The target was a DUF736 domain-containing protein from Sphingopyxis.

Target sequence: MIIGTLTGSASHGFSGMIETVAYQAHITLESLPDFGGEDDPDWRILVGNPANEAEIGAGWNRTLAGHPYIEIMIDDPGLPAPLYAHLTQRLPDKRKYSIRWIRGDDGE

Starting nanobody, numbered sequentially along the chain: QVQLQESGGGLVQAGGSLRLSCAASGSTSSIKRMGWYRQAPGKEREFVAGILLSGIAYYADSVKGRFTISRDNDTVYLQMNSLKPEDTAVYYCAAEAPLGGDRRDYVIYWGQGTQVTVSS

Computed backbone of the complex, before any changes:
Amino acid sequence: MIIGTLTGSASHGFSGMIETVAYQAHITLESLPDFGGEDDPDWRILVGNPANEAEIGAGWNRTLAGHPYIEIMIDDPGLPAPLYAHLTQRLPDKRKYSIRWIRGDDGE
Amino acid sequence: QVQLQESGGGLVQAGGSLRLSCAASGSTSSIKRMGWYRQAPGKEREFVAGILLSGIAYYADSVKGRFTISRDNDTVYLQMNSLKPEDTAVYYCAAEAPLGGDRRDYVIYWGQGTQVTVSS
Repeated sequence: MIIGTLTGSASHGFSGMIETVAYQAHITLESLPDFGGEDDPDWRILVGNPANEAEIGAGWNRTLAGHPYIEIMIDDPGLPAPLYAHLTQRLPDKRKYSIRWIRGDDGE
Repeated sequence: QVQLQESGGGLVQAGGSLRLSCAASGSTSSIKRMGWYRQAPGKEREFVAGILLSGIAYYADSVKGRFTISRDNDTVYLQMNSLKPEDTAVYYCAAEAPLGGDRRDYVIYWGQGTQVTVSS
């Protein structure tokens, strides 16, 4: 389920909107340099303008069968549970990325 | 600049617990991430745990489920439970902050370390 769109690149970061019926936010992904952990976050996720930003989540660079994507987690007080999503490039525009919501229920 | 001071190390029997603390001082408002590393004699420094400003924590596989990192303002803690002799090391606090106005340039500040010794 696509819940938004980001614009940007791995070298400059991303920004755009998450838009569901109950949750709407403009978010920014800001890169984090290597901190030396094997699974340390590559991105922090911000909401708000630059003068008054709040950090609401993190992101990880992943690969599945040679296909790169970014896994994100948002843990915001306005959410009943952490939101997980994958960011995947939407060709032909190389700077456009879809936010694909990942349901946490593993088919109980 | 940023200064880091570790405390809480010591000698403990296997299966025991310790709680490390790291107080940051100086220009701390720019710190984006803090964490813990360790170095045993004759080995390379290795990552233990990290925590983002939001409180999101992540761990090395070797300590998952046994160690908990937490943050209160400019102080970071490492609760170490079910300690093993293999956890014996000098534990270093680390803080990551942007260098200057370029948000892609980061520097890591290090503490002096605190010794943790786990006896069998």

All structures and binding changes here came from a model's prediction of each variant's interface, not from measurement.

## Step 1: L53N

In the binder's CDR2, L53 lay against target E55 and made a backbone hydrogen bond to it. L53N came out far behind the starting design in the prediction, so the start remained the reference, the design on which each swap was made. The variant had no reliable pose. In this background, the leucine may have helped steady CDR2 against the target strand.

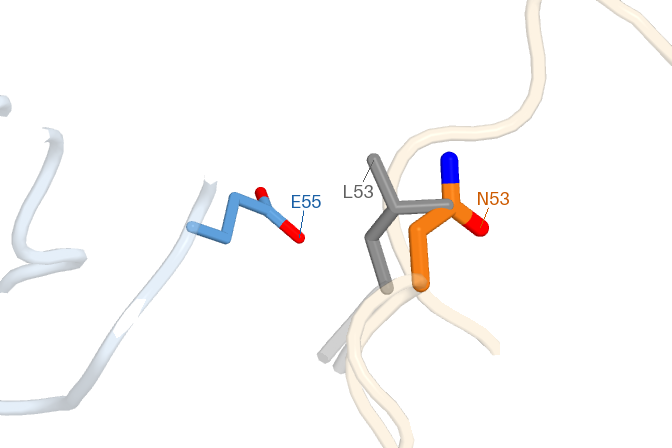
L53N beside target E55, with the old side chain in gray, the new one in orange and the target in blue. These views use one predicted model apiece and draw its polar contacts as dashes; only those that persist from model to model count as bonds in the text.

## Step 2: G35D

Binder G35, in CDR1, only grazed target F35. G35D was a much poorer predicted binder and was dropped. The model could not place it with confidence, perhaps because aspartate put bulk and charge where the phenylalanine ring needed room.

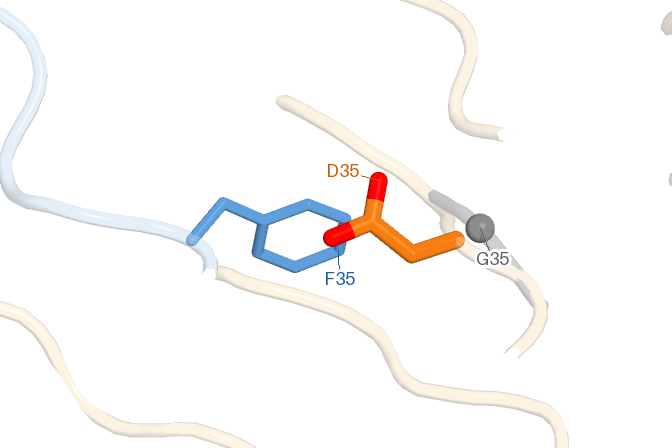
G35D near target F35, with the variant laid onto the earlier design's pose.

## Step 3: S54D

The binder's S54, in CDR2, rested on target E55 and hydrogen-bonded to it, including through the backbone. S54D scored far below the reference. No dependable pose emerged. A carboxylate beside a glutamate would be repelled, and this spot may also have had little room for anything larger than serine.

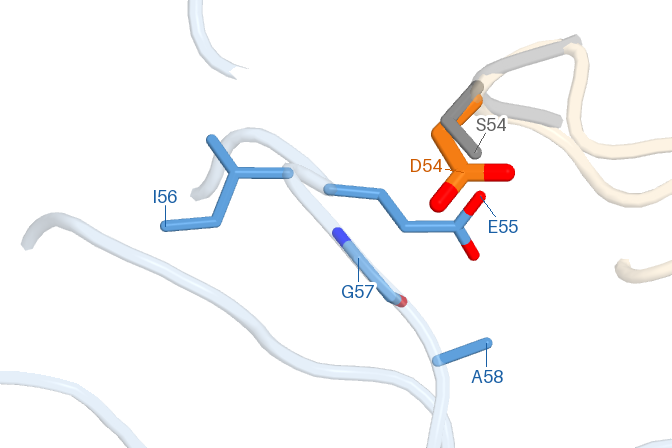
S54D with target E55, I56, G57 and A58, the variant laid onto the earlier design's pose.

## Step 4: K32L

K32 in the binder's CDR1 pressed against target R44, bringing like charges together. With K32L, the design came out ahead in the prediction and became the reference. The new leucine packed on target P33. It probably helped both by removing the repulsion and by offering the proline ring a nonpolar partner.

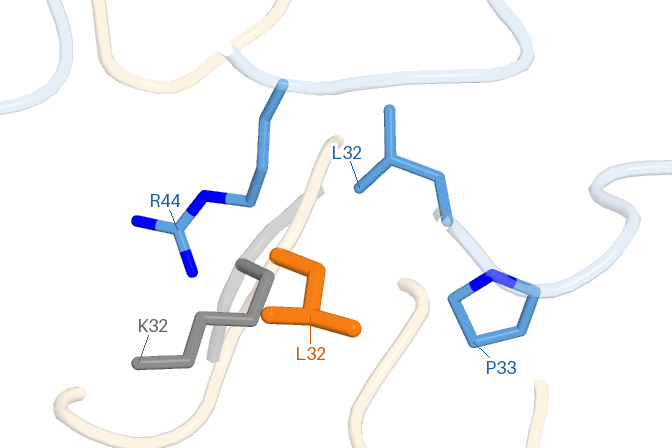
K32L among target L32, P33 and R44.

## Step 5: Y106P/I108L

In the binder's CDR3, Y106 sat on target P33, while I108 brushed target D34 and F35. The paired swap Y106P/I108L fell far behind in the prediction and was discarded.

P106 still touched target P33, and L108 packed on target F35. Binder F47 gained contact with target G36, and binder R103 formed a salt bridge with target E53. However, the binder's L32 left target P33, its A94 left target F35, and its Y58 lost a hydrogen bond to target D40. Proline may have reshaped CDR3, but the effects of the two swaps could not be separated.

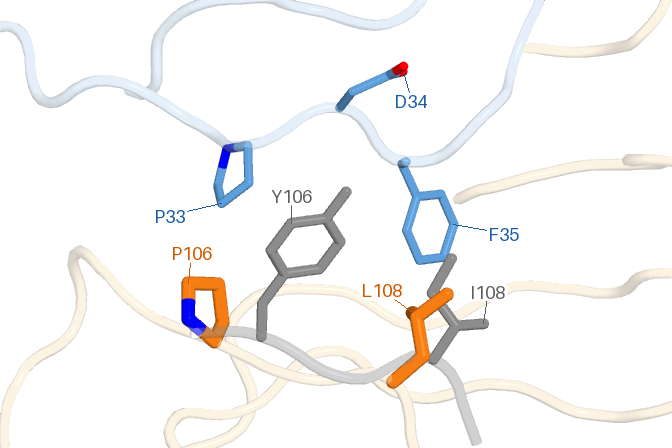
Y106P/I108L alongside target P33, D34 and F35.

## Step 6: S54R

S54R replaced the binder serine that hydrogen-bonded to target E55 with a long, positive side chain. The variant was a far poorer predicted binder, and serine stayed. Although arginine could in principle pair with glutamate, no convincing pose was found. With both charges faring badly, size or hydrogen-bond geometry seemed a likelier constraint than charge.

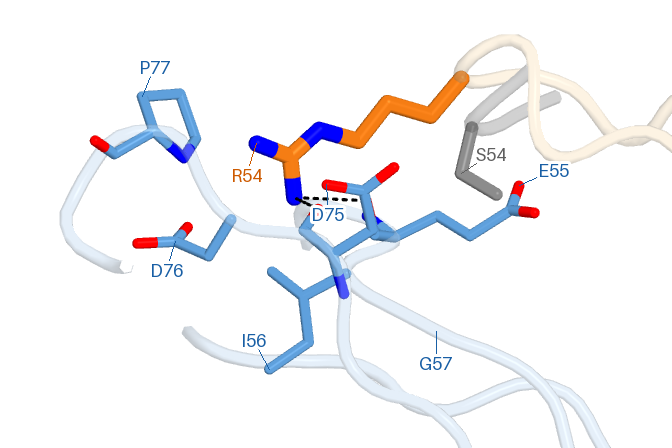
S54R with target E55, I56, G57, D75, D76 and P77.

## Step 7: I108D

Binder I108, in light contact with target D34 and F35, was swapped alone in I108D. The prediction put this design well behind the reference, which was kept. D108 packed on target F35, but the binder's framework residue F47 lost its contact with that ring. Aspartate was probably a poor neighbor for both an aromatic ring and the acidic D34.

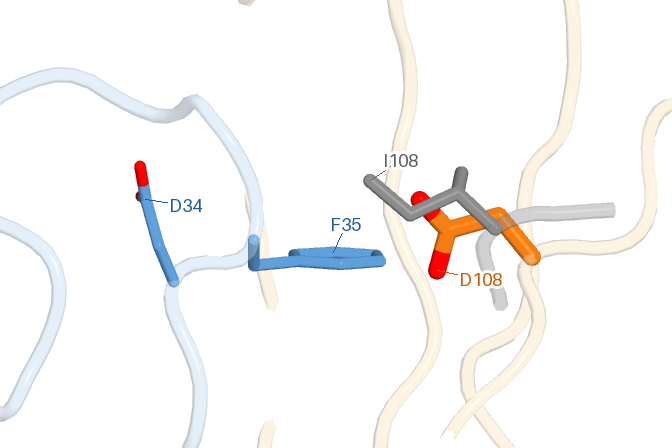
I108D next to target D34 and F35.

## Step 8: R104T

R104, in the binder's CDR3, had no consistent contact with the target. R104T scored above the reference and took its place. Threonine made no lasting contact either, though binder L32 now packed on target R44. The contacts did not clearly explain the gain, which may have come indirectly through the shape or charge of CDR3.

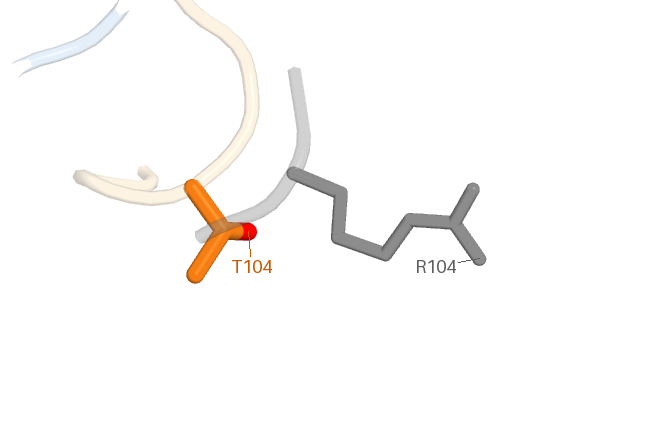
R104T, with the old binder laid onto the new pose and no target residue close enough to draw.

## Step 9: R33L

The binder's R33, in CDR1, lay against target L32 and F35 and hydrogen-bonded to the backbone of target P33. R33L came out far behind in the prediction and was not kept. Its pose was too uncertain to read. Leucine offered nonpolar surface but no side-chain donor for a backbone carbonyl, which likely mattered here.

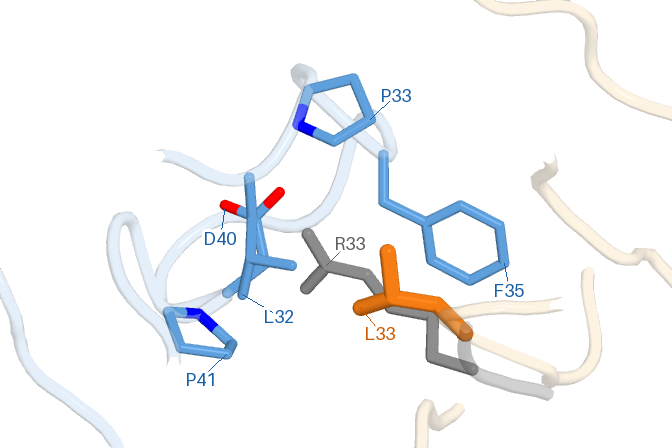
R33L with target L32, P33, F35, D40 and P41.

## Step 10: R33I

R33I put a branched, nonpolar residue in place of the same binder arginine, with its packing on target L32 and F35 and its bond to the P33 backbone. It scored far below the reference, so arginine remained.

I33 kept only the contact with target F35. Binder L52 gained packing on target L32, but binder L32 left target R44, and binder Y58 lost both its packing on target D39 and its hydrogen bond to target D40. Nonpolar contact alone apparently could not replace a long side chain with a positive tip.

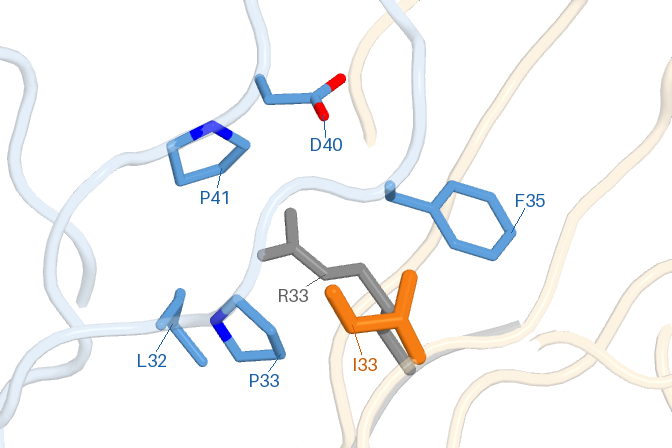
R33I with target L32, P33, F35, D40 and P41.

## Step 11: S54N/A94M

S54N/A94M changed the binder's serine at target E55 together with its CDR3 alanine, which packed on target F35. The result was a much poorer predicted binder, and neither swap was retained. The model settled on no trustworthy pose. Both swaps enlarged small interface residues, so crowding was plausible at either site.

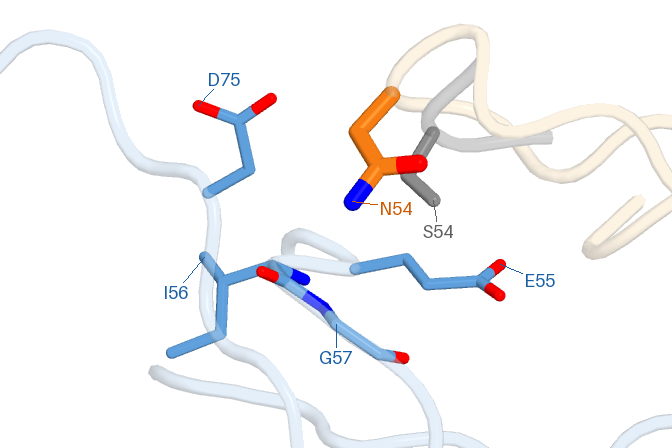
S54N with target E55, I56, G57 and D75.

## Step 12: I108S

In the current reference, binder I108 packed on target F35. Shortening it with I108S left the design far behind in the prediction, and isoleucine was kept. Serine made no steady target contact. Binder L32 also came away from target P33 and R44, and binder Y58 lost its hydrogen bond to target D40. These wider losses suggested that isoleucine helped support the binding surface beyond its own contact.

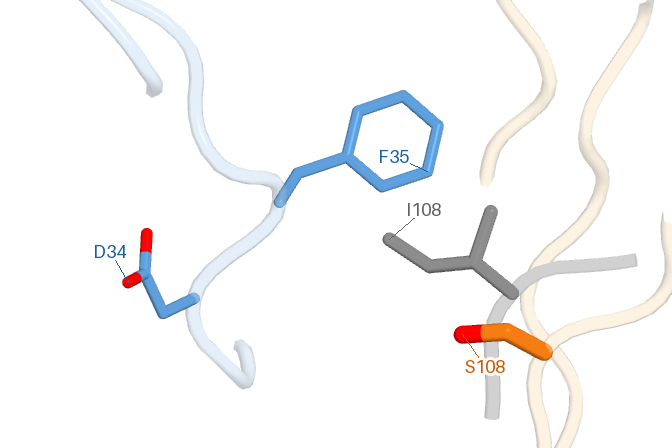
I108S near target D34 and F35.

## Step 13: R33K

R33K exchanged one long, positive side chain for another where the binder met target L32, F35 and the P33 backbone. This variant was a better predicted binder and became the reference.

K33 preserved those contacts, and added a hydrogen bond to the backbone of target P41 and a salt bridge with target D40. Lysine's hydrocarbon stem could still lie along the nonpolar residues, while its compact charged tip probably fitted among the loop's oxygens better than arginine's broad one.

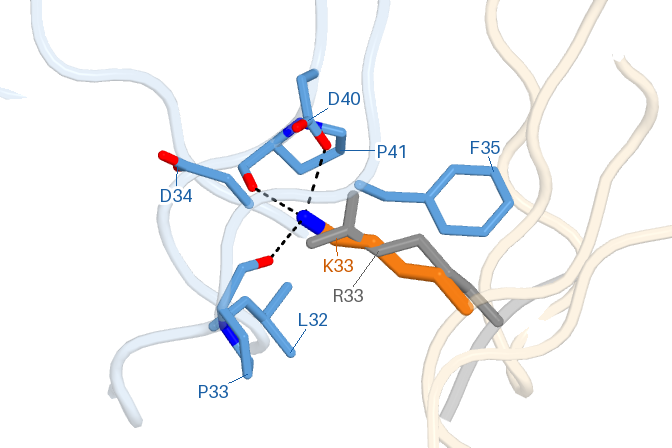
R33K with target L32, P33, D34, F35, D40 and P41.

## Step 14: K33E

Binder K33 now joined packing on target L32 and F35 with bonds to target P33, P41 and D40. Reversing its charge with K33E sent the score far below the reference, and lysine stayed. No credible pose remained. Glutamate could not donate hydrogen bonds to the carbonyls and would be expected to repel target D40.

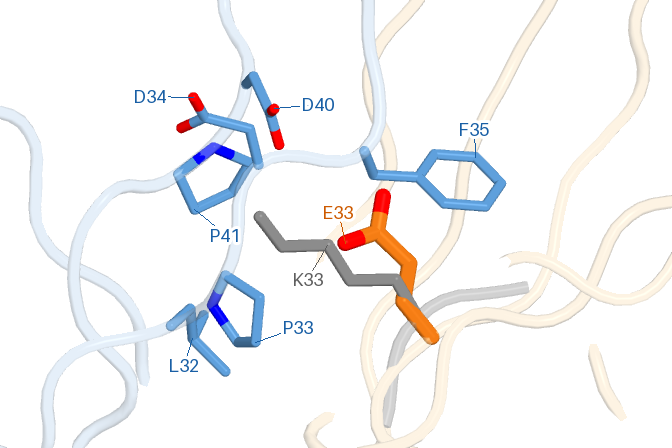
K33E with target L32, P33, D34, F35, D40 and P41, the variant laid onto the earlier design's pose.

## Step 15: E96Y

E96, in the binder's CDR3, packed on target P33 and F35. E96Y proved a far poorer predicted binder and was set aside. Tyrosine touched the same residues, but binder L32 lost target P33, and binder K33 lost target L32 and its bond to the P41 backbone. The bulky ring may have displaced these CDR1 contacts.

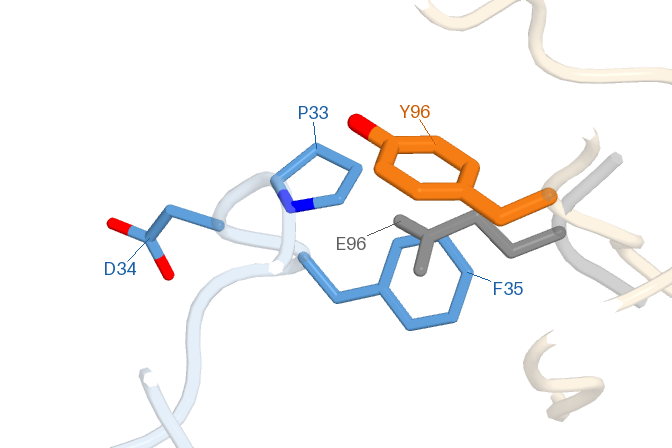
E96Y beside target P33, D34 and F35.

## Step 16: R103L

The binder's R103, in CDR3, formed a salt bridge with target E30 but also lay near the positive target R44. R103L scored about level with the reference, which stayed unchanged. Leucine had no regular target contact. Losing an attraction and a repulsion together may have roughly canceled out.

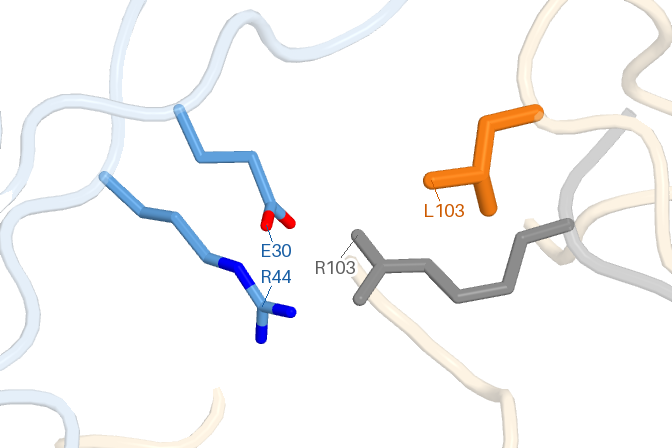
R103L near target E30 and R44.

## Step 17: L53N/Y58W

L53N/Y58W changed two residues in the binder's CDR2. L53 made a backbone hydrogen bond to target E55, while Y58 packed on target D39, D40 and P41 and hydrogen-bonded to D40. The pair came out ahead in the prediction and was carried forward.

N53 only skimmed target R44 and E55. W58 kept the tyrosine's packing, extended it to target F35, and hydrogen-bonded to the backbone of target G36 instead of to D40. Binder I56 gained contact with target W60, and binder R103 bonded to the backbone of target S31. Meanwhile, binder S54 lost its hydrogen bond to target E55, and binder I108 left target F35.

The larger ring plausibly covered more of the target loop. Still, Y58W was never tested alone, and L53N had fared badly only in a different background, so neither swap could take sole credit.

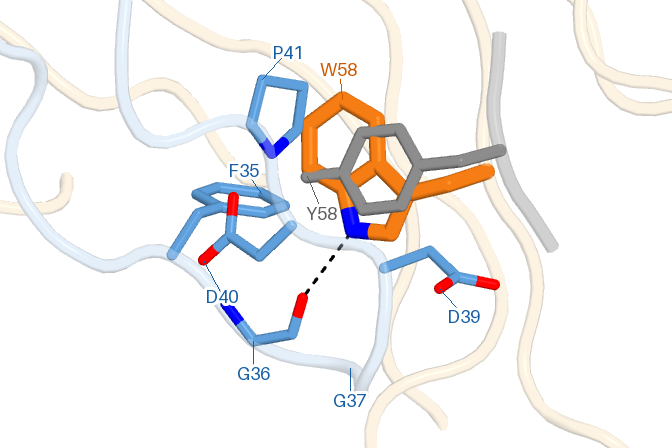
Y58W with target F35, G36, G37, D39, D40 and P41.

## What the predictions favored

The best design carried K32L/R33K/L53N/Y58W/R104T. It was a far better predicted binder than the start, with a confidently modeled interface.

Its sequence: QVQLQESGGGLVQAGGSLRLSCAASGSTSSILKMGWYRQAPGKEREFVAGILNSGIAWYADSVKGRFTISRDNDTVYLQMNSLKPEDTAVYYCAAEAPLGGDRTDYVIYWGQGTQVTVSS

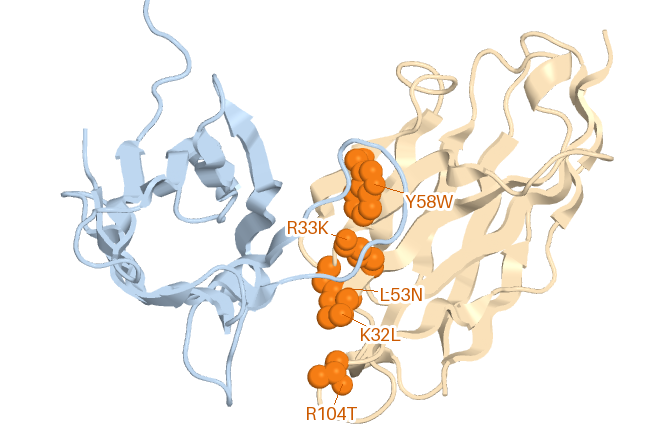
The whole final complex, with the target in pale blue, the binder in pale orange and side chains that differ from the start as orange spheres.

The modeled interface centered on the target loop from L32 to P41. Target F35 was surrounded by binder K33, Y37, F47, W58, A94 and E96, and target P33 was covered by binder L32, E96 and Y106. Along the neighboring target strands, binder S54 met E55, and binder I56 lay on G57, A58, W60 and M73.

On the binder, the predictions favored a nonpolar residue at 32, near target P33 and R44, and a long, positive hydrogen-bond donor at 33, preferably lysine. They also favored keeping glycine at 35, serine at 54, glutamate at 96 and isoleucine at 108, and taking threonine over arginine at 104. Tryptophan at 58 did well alongside asparagine at 53, while the salt bridge from 103 appeared dispensable.

The changes to avoid, by these predictions, were nonpolar or acidic residues at binder position 33, larger charged ones at 54, aspartate at 35, tyrosine at 96, and small polar or acidic ones at 108. This target seemed to want close nonpolar packing around P33 and F35, with a positive tip reaching D40 and the loop's backbone.